# Fitting a nanobody to the surface of CheW

The nanobody studied here covers a patch of β-strands, neighbouring loops and a short helix on CheW, a chemotaxis protein from Gammaproteobacteria. Charged and hydrophobic side chains lie close together on this surface. All structures and binding effects below come from computation, and none has been measured.

Target sequence: MDSESNMQSTNNLLDGVITDEDDEKYVGPSIRCVMFNLDSEVYGINVKKIREVLRVGAIRKVEGSAPSVLGVINVRGVIVTVVDTRLTYGLPTKPVDDLSRIIIVELDTDNIVGMMVDCVMEVKDIPESQFEPMSATKEGASRYLQGIAHYNGDVIVLIDVDSMFSGQT

Starting nanobody: EVQLVESGGGLVQAGGSLRLSCAASGSNAVFVVQRWYRQAPGKQRELVASIYLNGSTEYVDSVKGRFTISRDNAENTLYLQMNSLKPEDTAVYYCWDSEVSPSGDEYWGQGTQVTVSS

Modelled complex:
């Protein structure tokens, strides 16, 4: 009988899938993400795509803009379009409150866009081993995702901002 | 509680160089934006340089090409390399950090004096 199974002190049976102590010493690659909420759901954006996070101030409405566009703001001389991220994920709008934030993202096109969200929570390093990439089929909202992570009992939705703002269809 | 401590200021002749450091301590805070500001006597505090979460940087026009903002995440330290210094760069230099958290707290250092003699 293998000594590993005798230990059971845990629950693992596979090489590389060991009880909690080894998991606390994860040394492989991770994705550093800023975590935010839309309602009770947790989302993440790779920090490499984020310039800054702003409190919500006055947003200048723009006539004829798409429904998800809240308007524009001036960030140190640069005009930045702000979108309602809730609408992208099929949620109704929500009034701005003290926890509301605008995440300023920088796209591969060097364009800068603001994402209004319910609350910015924290930064987490998500081990790539916890990351389940989305399927090869990129239809609907799923094409805006880098993947889904299961971390500490939470489901965290990782967003691909370049896909999100590429003129989605 | 996060504390920011600047160092590396001093007296230098025009054309010289200094490297400022800003060490952060006190918590495991991760910062969205880190900046250097400066304030000359009798003037308003002005932004000098910013480094963003994604590593991109911005500079006020008067220091572009002469100053470089950088950071060392392992040492939790922000830097400002100042080259080709001019008398008008004389000021107290402050680091500033903005935390990723629901409160979005901002932190200021106490400042370090830079004096550039002509």
């Amino acid at each position: 009988m293998d000594s590993e199974s005798n230990m059971q002190s845990t629950n693992n049976l596979l090489d590389g899938v060991i009880t909690d102590e080894d998991d606390e010493k994860y040394v492989g690659p991770s994705i550093r993400c800023v975590m935010f909420n839309l309602d009770s759901e947790v989302y993440g954006i790779n920090v490499k795509k984020i310039r800054e996070v702003l409190r919500v101030g006055a947003i200048r409405k723009v006539e004829g803009s798409a429904p998800s566009v809240l308007g524009v703001i001036n960030v140190r001389g640069v005009i930045v379009t702000v979108v309602d991220t809730r609408l992208t994920y099929g949620l109704p709008t929500k009034p701005v409150d003290d926890l509301s934030r605008i995440i300023i993202v920088e796209l591969d096109t060097d364009n800068i866009v603001g994402m209004m969200v319910d609350c910015v929570m924290e930064v987490k390093d998500i081990p790539e081993s916890q990351f389940e990439p989305m399927s090869a089929t990129k239809e609907g909202a799923s094409r805006y995702l880098q993947g889904i992570a299961h971390y500490n009992g939470d489901v965290i939705v990782l967003i691909d901002v370049d896909s999100m703002f590429s003129g989605q269809t | 509680e996060v504390q920011l401590v600047e160092s590396g200021g001093g007296l230098v002749q025009a054309g010289g160089s200094l490297r400022l450091s800003c060490a952060a301590s006190g918590s495991n805070a991760v910062f969205v934006v880190q900046r250097w500001y400066r304030q000359a006597p009798g003037k308003q505090r002005e932004l000098v340089a910013s480094i963003y979460l994604n590593g991109s940087t911005e500079y006020v026009d008067s220091v572009k090409g002469r100053f470089t903002i950088s950071r060392d995440n392992a040492e939790n330290t922000l830097y400002l390399q100042m080259n080709s210094l001019k008398p008008e760069d004389t000021a107290v230099y402050y680091c500033w950090d903005s935390e990723v958290s629901p409160s979005g707290d901002e932190y200021w250092g106490q400042g370090t004096q830079v004096t550039v003699s002509s």

Residues are numbered sequentially along each chain, without an antibody numbering scheme. Every substitution is in the nanobody. Each variant is built on the current lead and compared with it, beginning with the starting design.

## 1. N54Y

Problem: What happens when N54Y places an aromatic ring in CDR2?

Solution: The variant is predicted to bind far worse and is dropped. N54 rests against CheW's K48, I50 and R51, makes a backbone hydrogen bond with I50, and hydrogen-bonds to E106. With tyrosine, no reliable binding arrangement emerges. The ring may be too large for a spot where the backbones come so close.

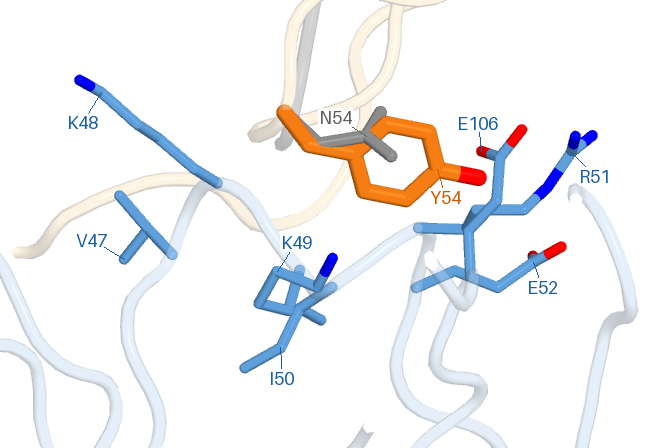
N54Y is overlaid on the earlier pose near CheW's K48, I50, R51 and E106, with the old side chain gray, the new one orange and target residues blue. Dashes in these pictures mark polar contacts in a single prediction; only those that persist from model to model count as bonds in the text.

## 2. V100I

Problem: How does V100I, which adds a carbon in CDR3, fare?

Solution: It scores above the starting design and becomes the current lead. Valine touches CheW's E122 and V123, and isoleucine keeps those contacts while also reaching V53. The longer branch probably fills a little more hydrophobic space.

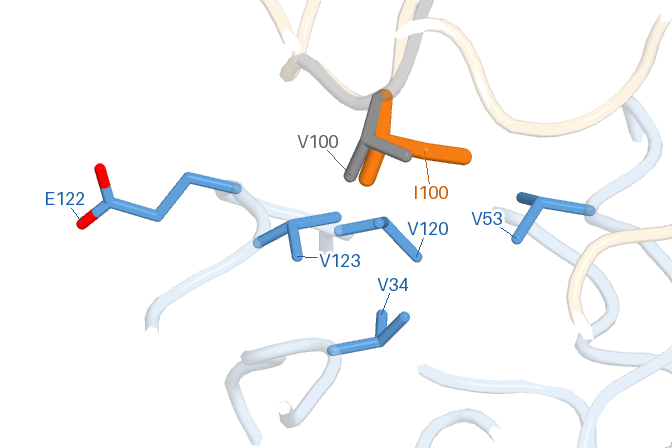
V100I is shown with CheW's V53, E122 and V123.

## 3. Y52L/L53E

Problem: What does Y52L/L53E do to the middle of CDR2?

Solution: The pair is expected to hurt badly and is discarded. Y52 lies against CheW's R51, E52 and R76 and hydrogen-bonds to R76. L53 nestles against the target's V47 and I50, its backbone bonded to that of R51. The variant cannot be placed with confidence. Losing the tyrosine's ring and hydroxyl could matter, as could putting a charge on a hydrophobic patch, but the effects cannot be separated.

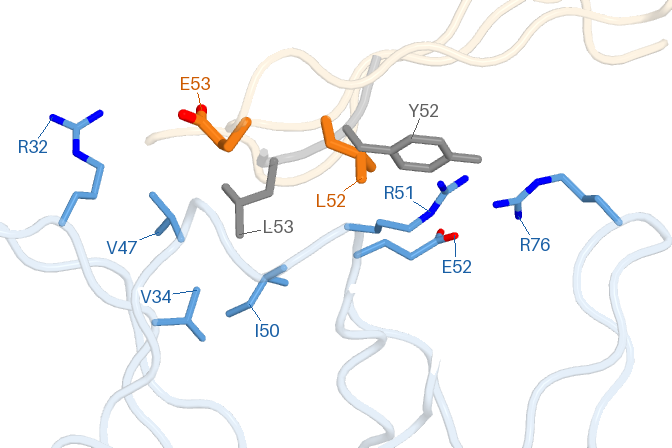
Y52L/L53E is overlaid on the earlier pose beside CheW's V47, I50, R51, E52 and R76.

## 4. L53G

Problem: What follows when L53G removes the leucine side chain?

Solution: This variant scores far below the current lead, which stays. Its position on CheW is uncertain. Glycine could still form the backbone bond to the target's R51, but it cannot cover V47 and I50, and it makes the loop more flexible. The leucine therefore seems to help anchor CDR2.

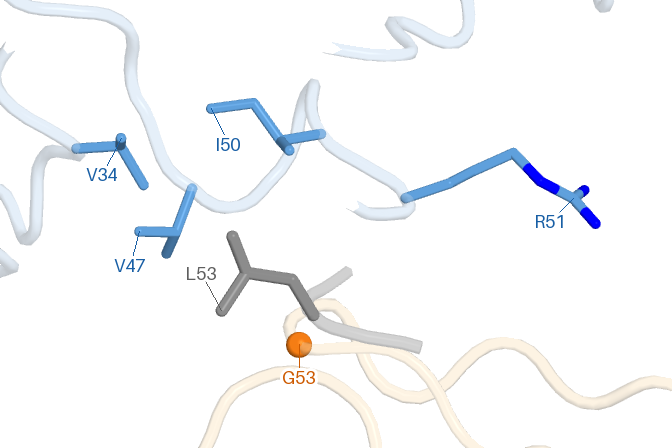
L53G is overlaid on the earlier pose near CheW's V47, I50 and R51.

## 5. I100V/S103E

Problem: How does CDR3 respond to I100V/S103E?

Solution: Predicted binding is much worse, so neither substitution is kept. Valine gives up the contact with CheW's V53, undoing the gain of variant 2. E103 retains serine's backbone-mediated hydrogen bond to the target's R55 and adds one to R101, yet forms no salt bridge with either. The reversion probably contributes, but the contacts do not explain the size of the drop.

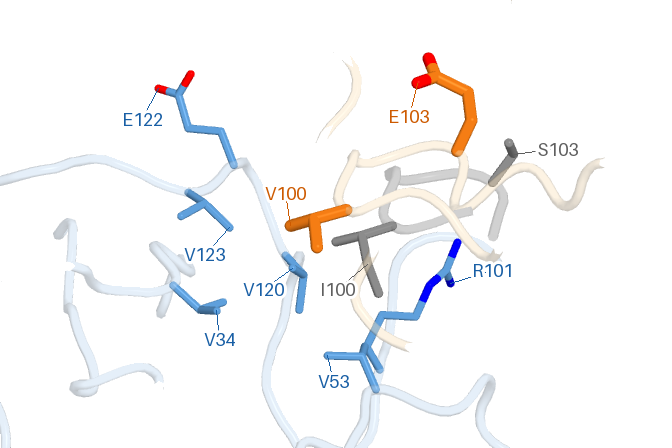
I100V/S103E is shown with CheW's V53, R101, E122 and V123.

## 6. P102E

Problem: What is the effect of P102E, an acid in place of the CDR3 proline?

Solution: The substitution is expected to hurt greatly and is set aside. P102 sits against CheW's C119 and M121 and makes a backbone-mediated hydrogen bond to R101. The glutamate variant yields no dependable pose. Proline may both stiffen the loop and suit these sulfur-containing neighbours better than a charged group does.

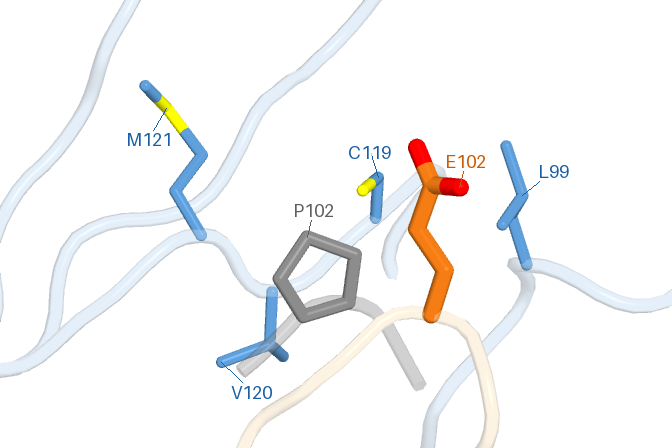
P102E is shown near CheW's L99, C119, V120 and M121.

## 7. G104Q

Problem: What comes of giving a CDR3 glycine a side chain through G104Q?

Solution: The variant is predicted to bind better and takes over as the current lead. Glycine only grazes CheW's R55 and R101. Glutamine leans on the target's V53, hydrogen-bonds to its backbone and to R101, and has a backbone-mediated bond to R55. A long, neutral amide appears to put vacant space to use.

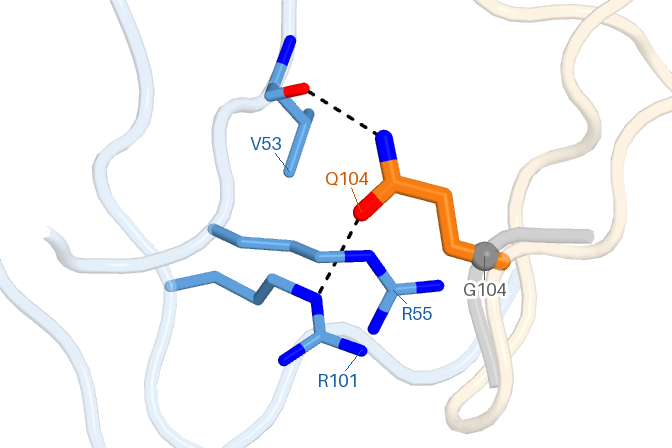
G104Q is shown with CheW's V53, R55 and R101.

## 8. L53E/S56G

Problem: How does L53E/S56G in CDR2 compare?

Solution: It scores far below the current lead and goes no further. L53 covers CheW's V47 and I50, while S56 only brushes R51 and E106. No trustworthy complex is predicted after the change. Given variant 4, losing the leucine is a plausible cause, although S56G is never tested alone.

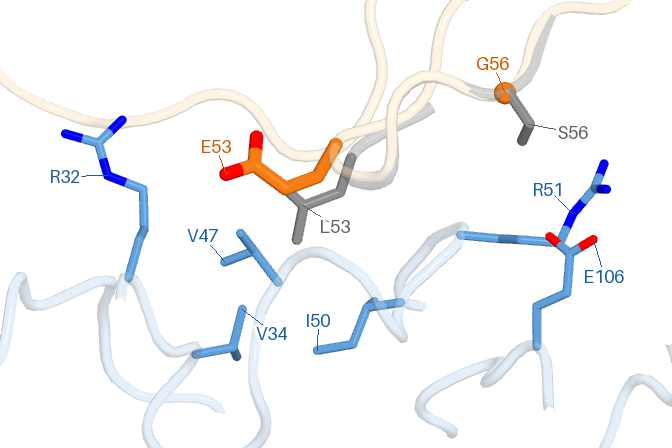
L53E/S56G is overlaid on the earlier pose near CheW's V47, I50, R51 and E106.

## 9. N54S

Problem: What does N54S, a smaller polar residue in CDR2, change?

Solution: The variant is predicted to bind worse, and the current lead stands. Serine keeps the contact with CheW's K48, the backbone bond with I50 and the hydrogen bond to E106. It loses asparagine's packing against I50 and R51. The nanobody's S56 gains a hydrogen bond to E106, apparently too little to compensate in this design.

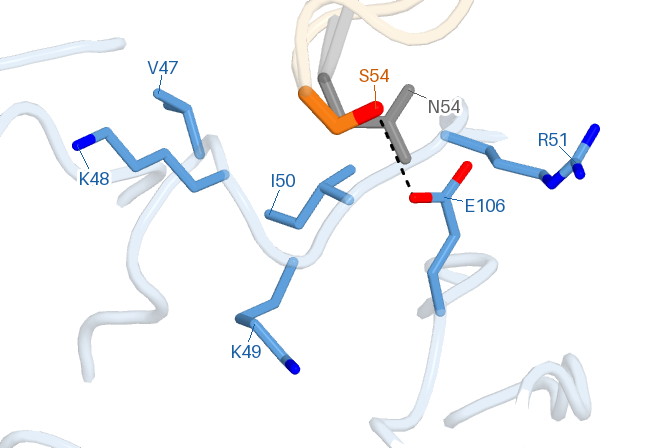
N54S is shown beside CheW's K48, I50, R51 and E106.

## 10. E58K

Problem: What happens when E58K reverses a charge in CDR2?

Solution: The reversal is expected to hurt severely and is not carried forward. E58 forms salt bridges with CheW's R51 and R76, whereas the lysine variant has no convincing placement. Attraction to these arginines presumably turns into repulsion.

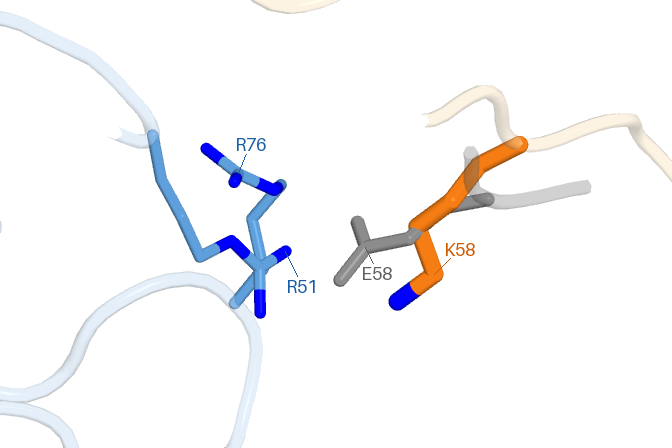
E58K is shown with CheW's R51 and R76.

## 11. V32W

Problem: How does V32W, a large ring in CDR1, affect the design?

Solution: It scores far below the current lead and is rejected. Valine touches CheW's E52 and V53, but tryptophan meets the target's R32 and V123 instead, and the nanobody shifts. Its V30 loses contact with the target's V123, L53 with V47, and Q104 its packing against V53. The ring seems too bulky for the original fit.

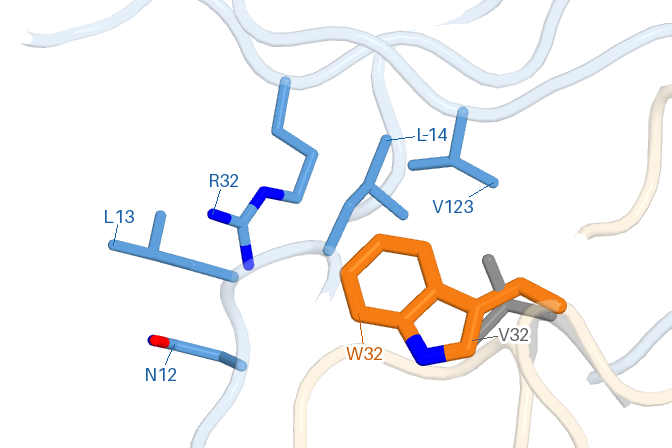
V32W is shown near CheW's R32 and V123, with the old binder overlaid on the new pose.

## 12. S101N

Problem: What does S101N do in CDR3?

Solution: Binding is predicted to be worse, so serine stays. Both residues make only glancing contact with CheW's V120 and M121, which leaves the decline unexplained.

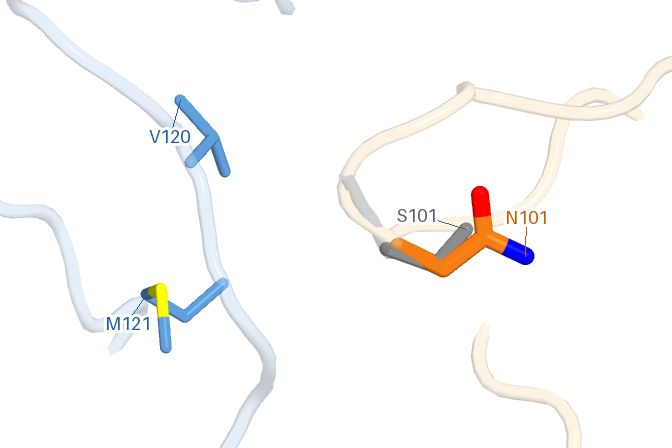
S101N is shown beside CheW's V120 and M121.

## 13. F31K/N54S

Problem: How does F31K/N54S, spanning CDR1 and CDR2, fare?

Solution: The pair is expected to help, and this variant becomes the current lead. F31 has no stable contact with CheW, whereas K31 rests on its V123. S54 loses asparagine's packing against the target's I50 and R51 but keeps the K48 contact and the bonds to I50 and E106. It also gains a backbone bond with V47 and a further bond to the I50 backbone.

Elsewhere, the nanobody's S56 bonds to E106, its V30 moves from the target's V123 to R32, and its V32 leaves E52 and V53. Because N54S alone scores below the same lead, F31K appears to tip the balance, perhaps by resettling the loops. Whether it would help without S54 is untested.

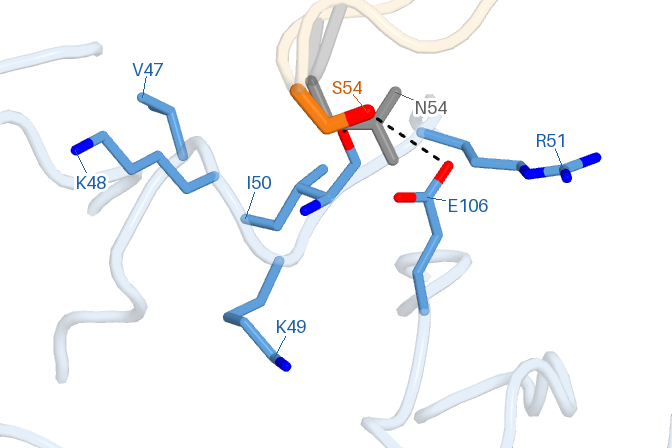
The N54S substitution of this pair is shown with CheW's V47, K48, I50 and E106.

## 14. Y52N/Q104M

Problem: What results from Y52N/Q104M, in CDR2 and CDR3?

Solution: The variant is predicted to bind much worse and is left behind. N52 touches CheW's R51 and bonds to its backbone, but lacks tyrosine's contact with E52 and hydrogen bond to R76. M104 lies against the target's V53 and R101 and has a backbone-mediated bond to R55, but loses glutamine's hydrogen bonds to V53 and R101. The nanobody's S54 also loses its bonds to V47 and E106. The lost polar contacts may explain the drop, though neither substitution can be singled out.

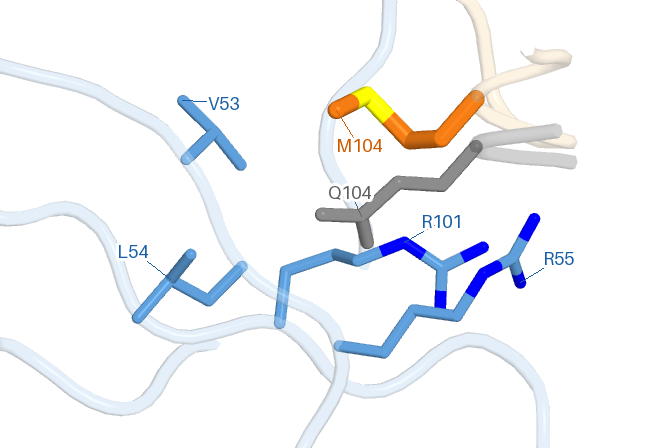
The Q104M substitution of this pair is shown with CheW's V53, R55 and R101.

## 15. R35I

Problem: What is the effect of R35I, which removes a positive charge from CDR1?

Solution: It scores far below the current lead and is not adopted. R35 forms a salt bridge with CheW's E52 while sitting near the like-charged R76. With isoleucine, the pose is unresolved. The salt bridge seems worth more than any relief from repulsion.

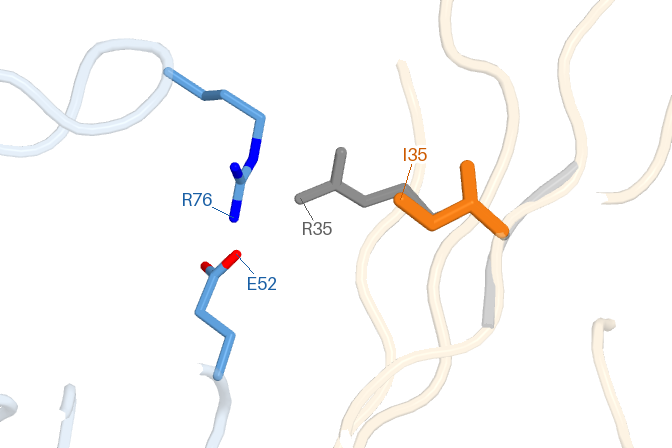
R35I is overlaid on the earlier pose near CheW's E52 and R76.

## The final design

The best design is variant 13, carrying F31K/N54S/V100I/G104Q. It is predicted to bind far better than the starting nanobody, and its interface is modelled with confidence.

Final sequence: EVQLVESGGGLVQAGGSLRLSCAASGSNAVKVVQRWYRQAPGKQRELVASIYLSGSTEYVDSVKGRFTISRDNAENTLYLQMNSLKPEDTAVYYCWDSEISPSQDEYWGQGTQVTVSS

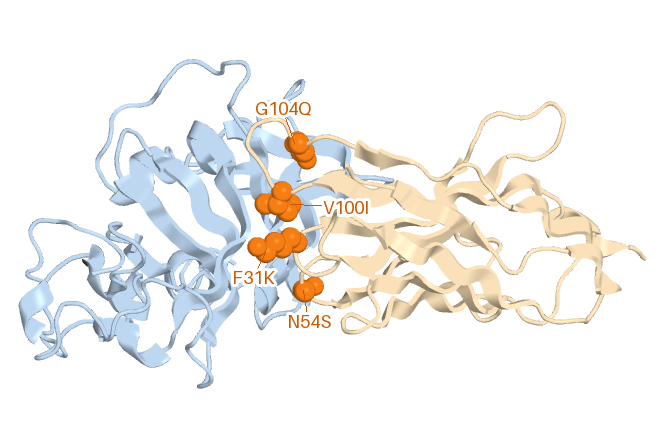
The whole final complex is shown with CheW pale blue, the nanobody pale orange and the substituted side chains as orange spheres.

## What CheW wants from a binder

The predictions favor matched charges: nanobody R35 opposite CheW's E52, and E58 opposite R76. They favor hydrophobic side chains where the target is nonpolar, with L53 against I50, I100 against V34 and V123, and P102 against C119 and M121.

Polar contacts complete the fit. Glutamine at nanobody position 104 reaches the target's V53 backbone and R101. Y52 bonds to R76 and seems worth keeping, although it is only ever replaced as part of a pair. Position 54 suits a small polar residue near the target's I50 and E106, with serine favored only alongside K31.

The predictions argue against large rings at nanobody positions 32 and 54, stripping the leucine from 53, an acid at 102, asparagine at 101, and removing or reversing the charges at 35 and 58.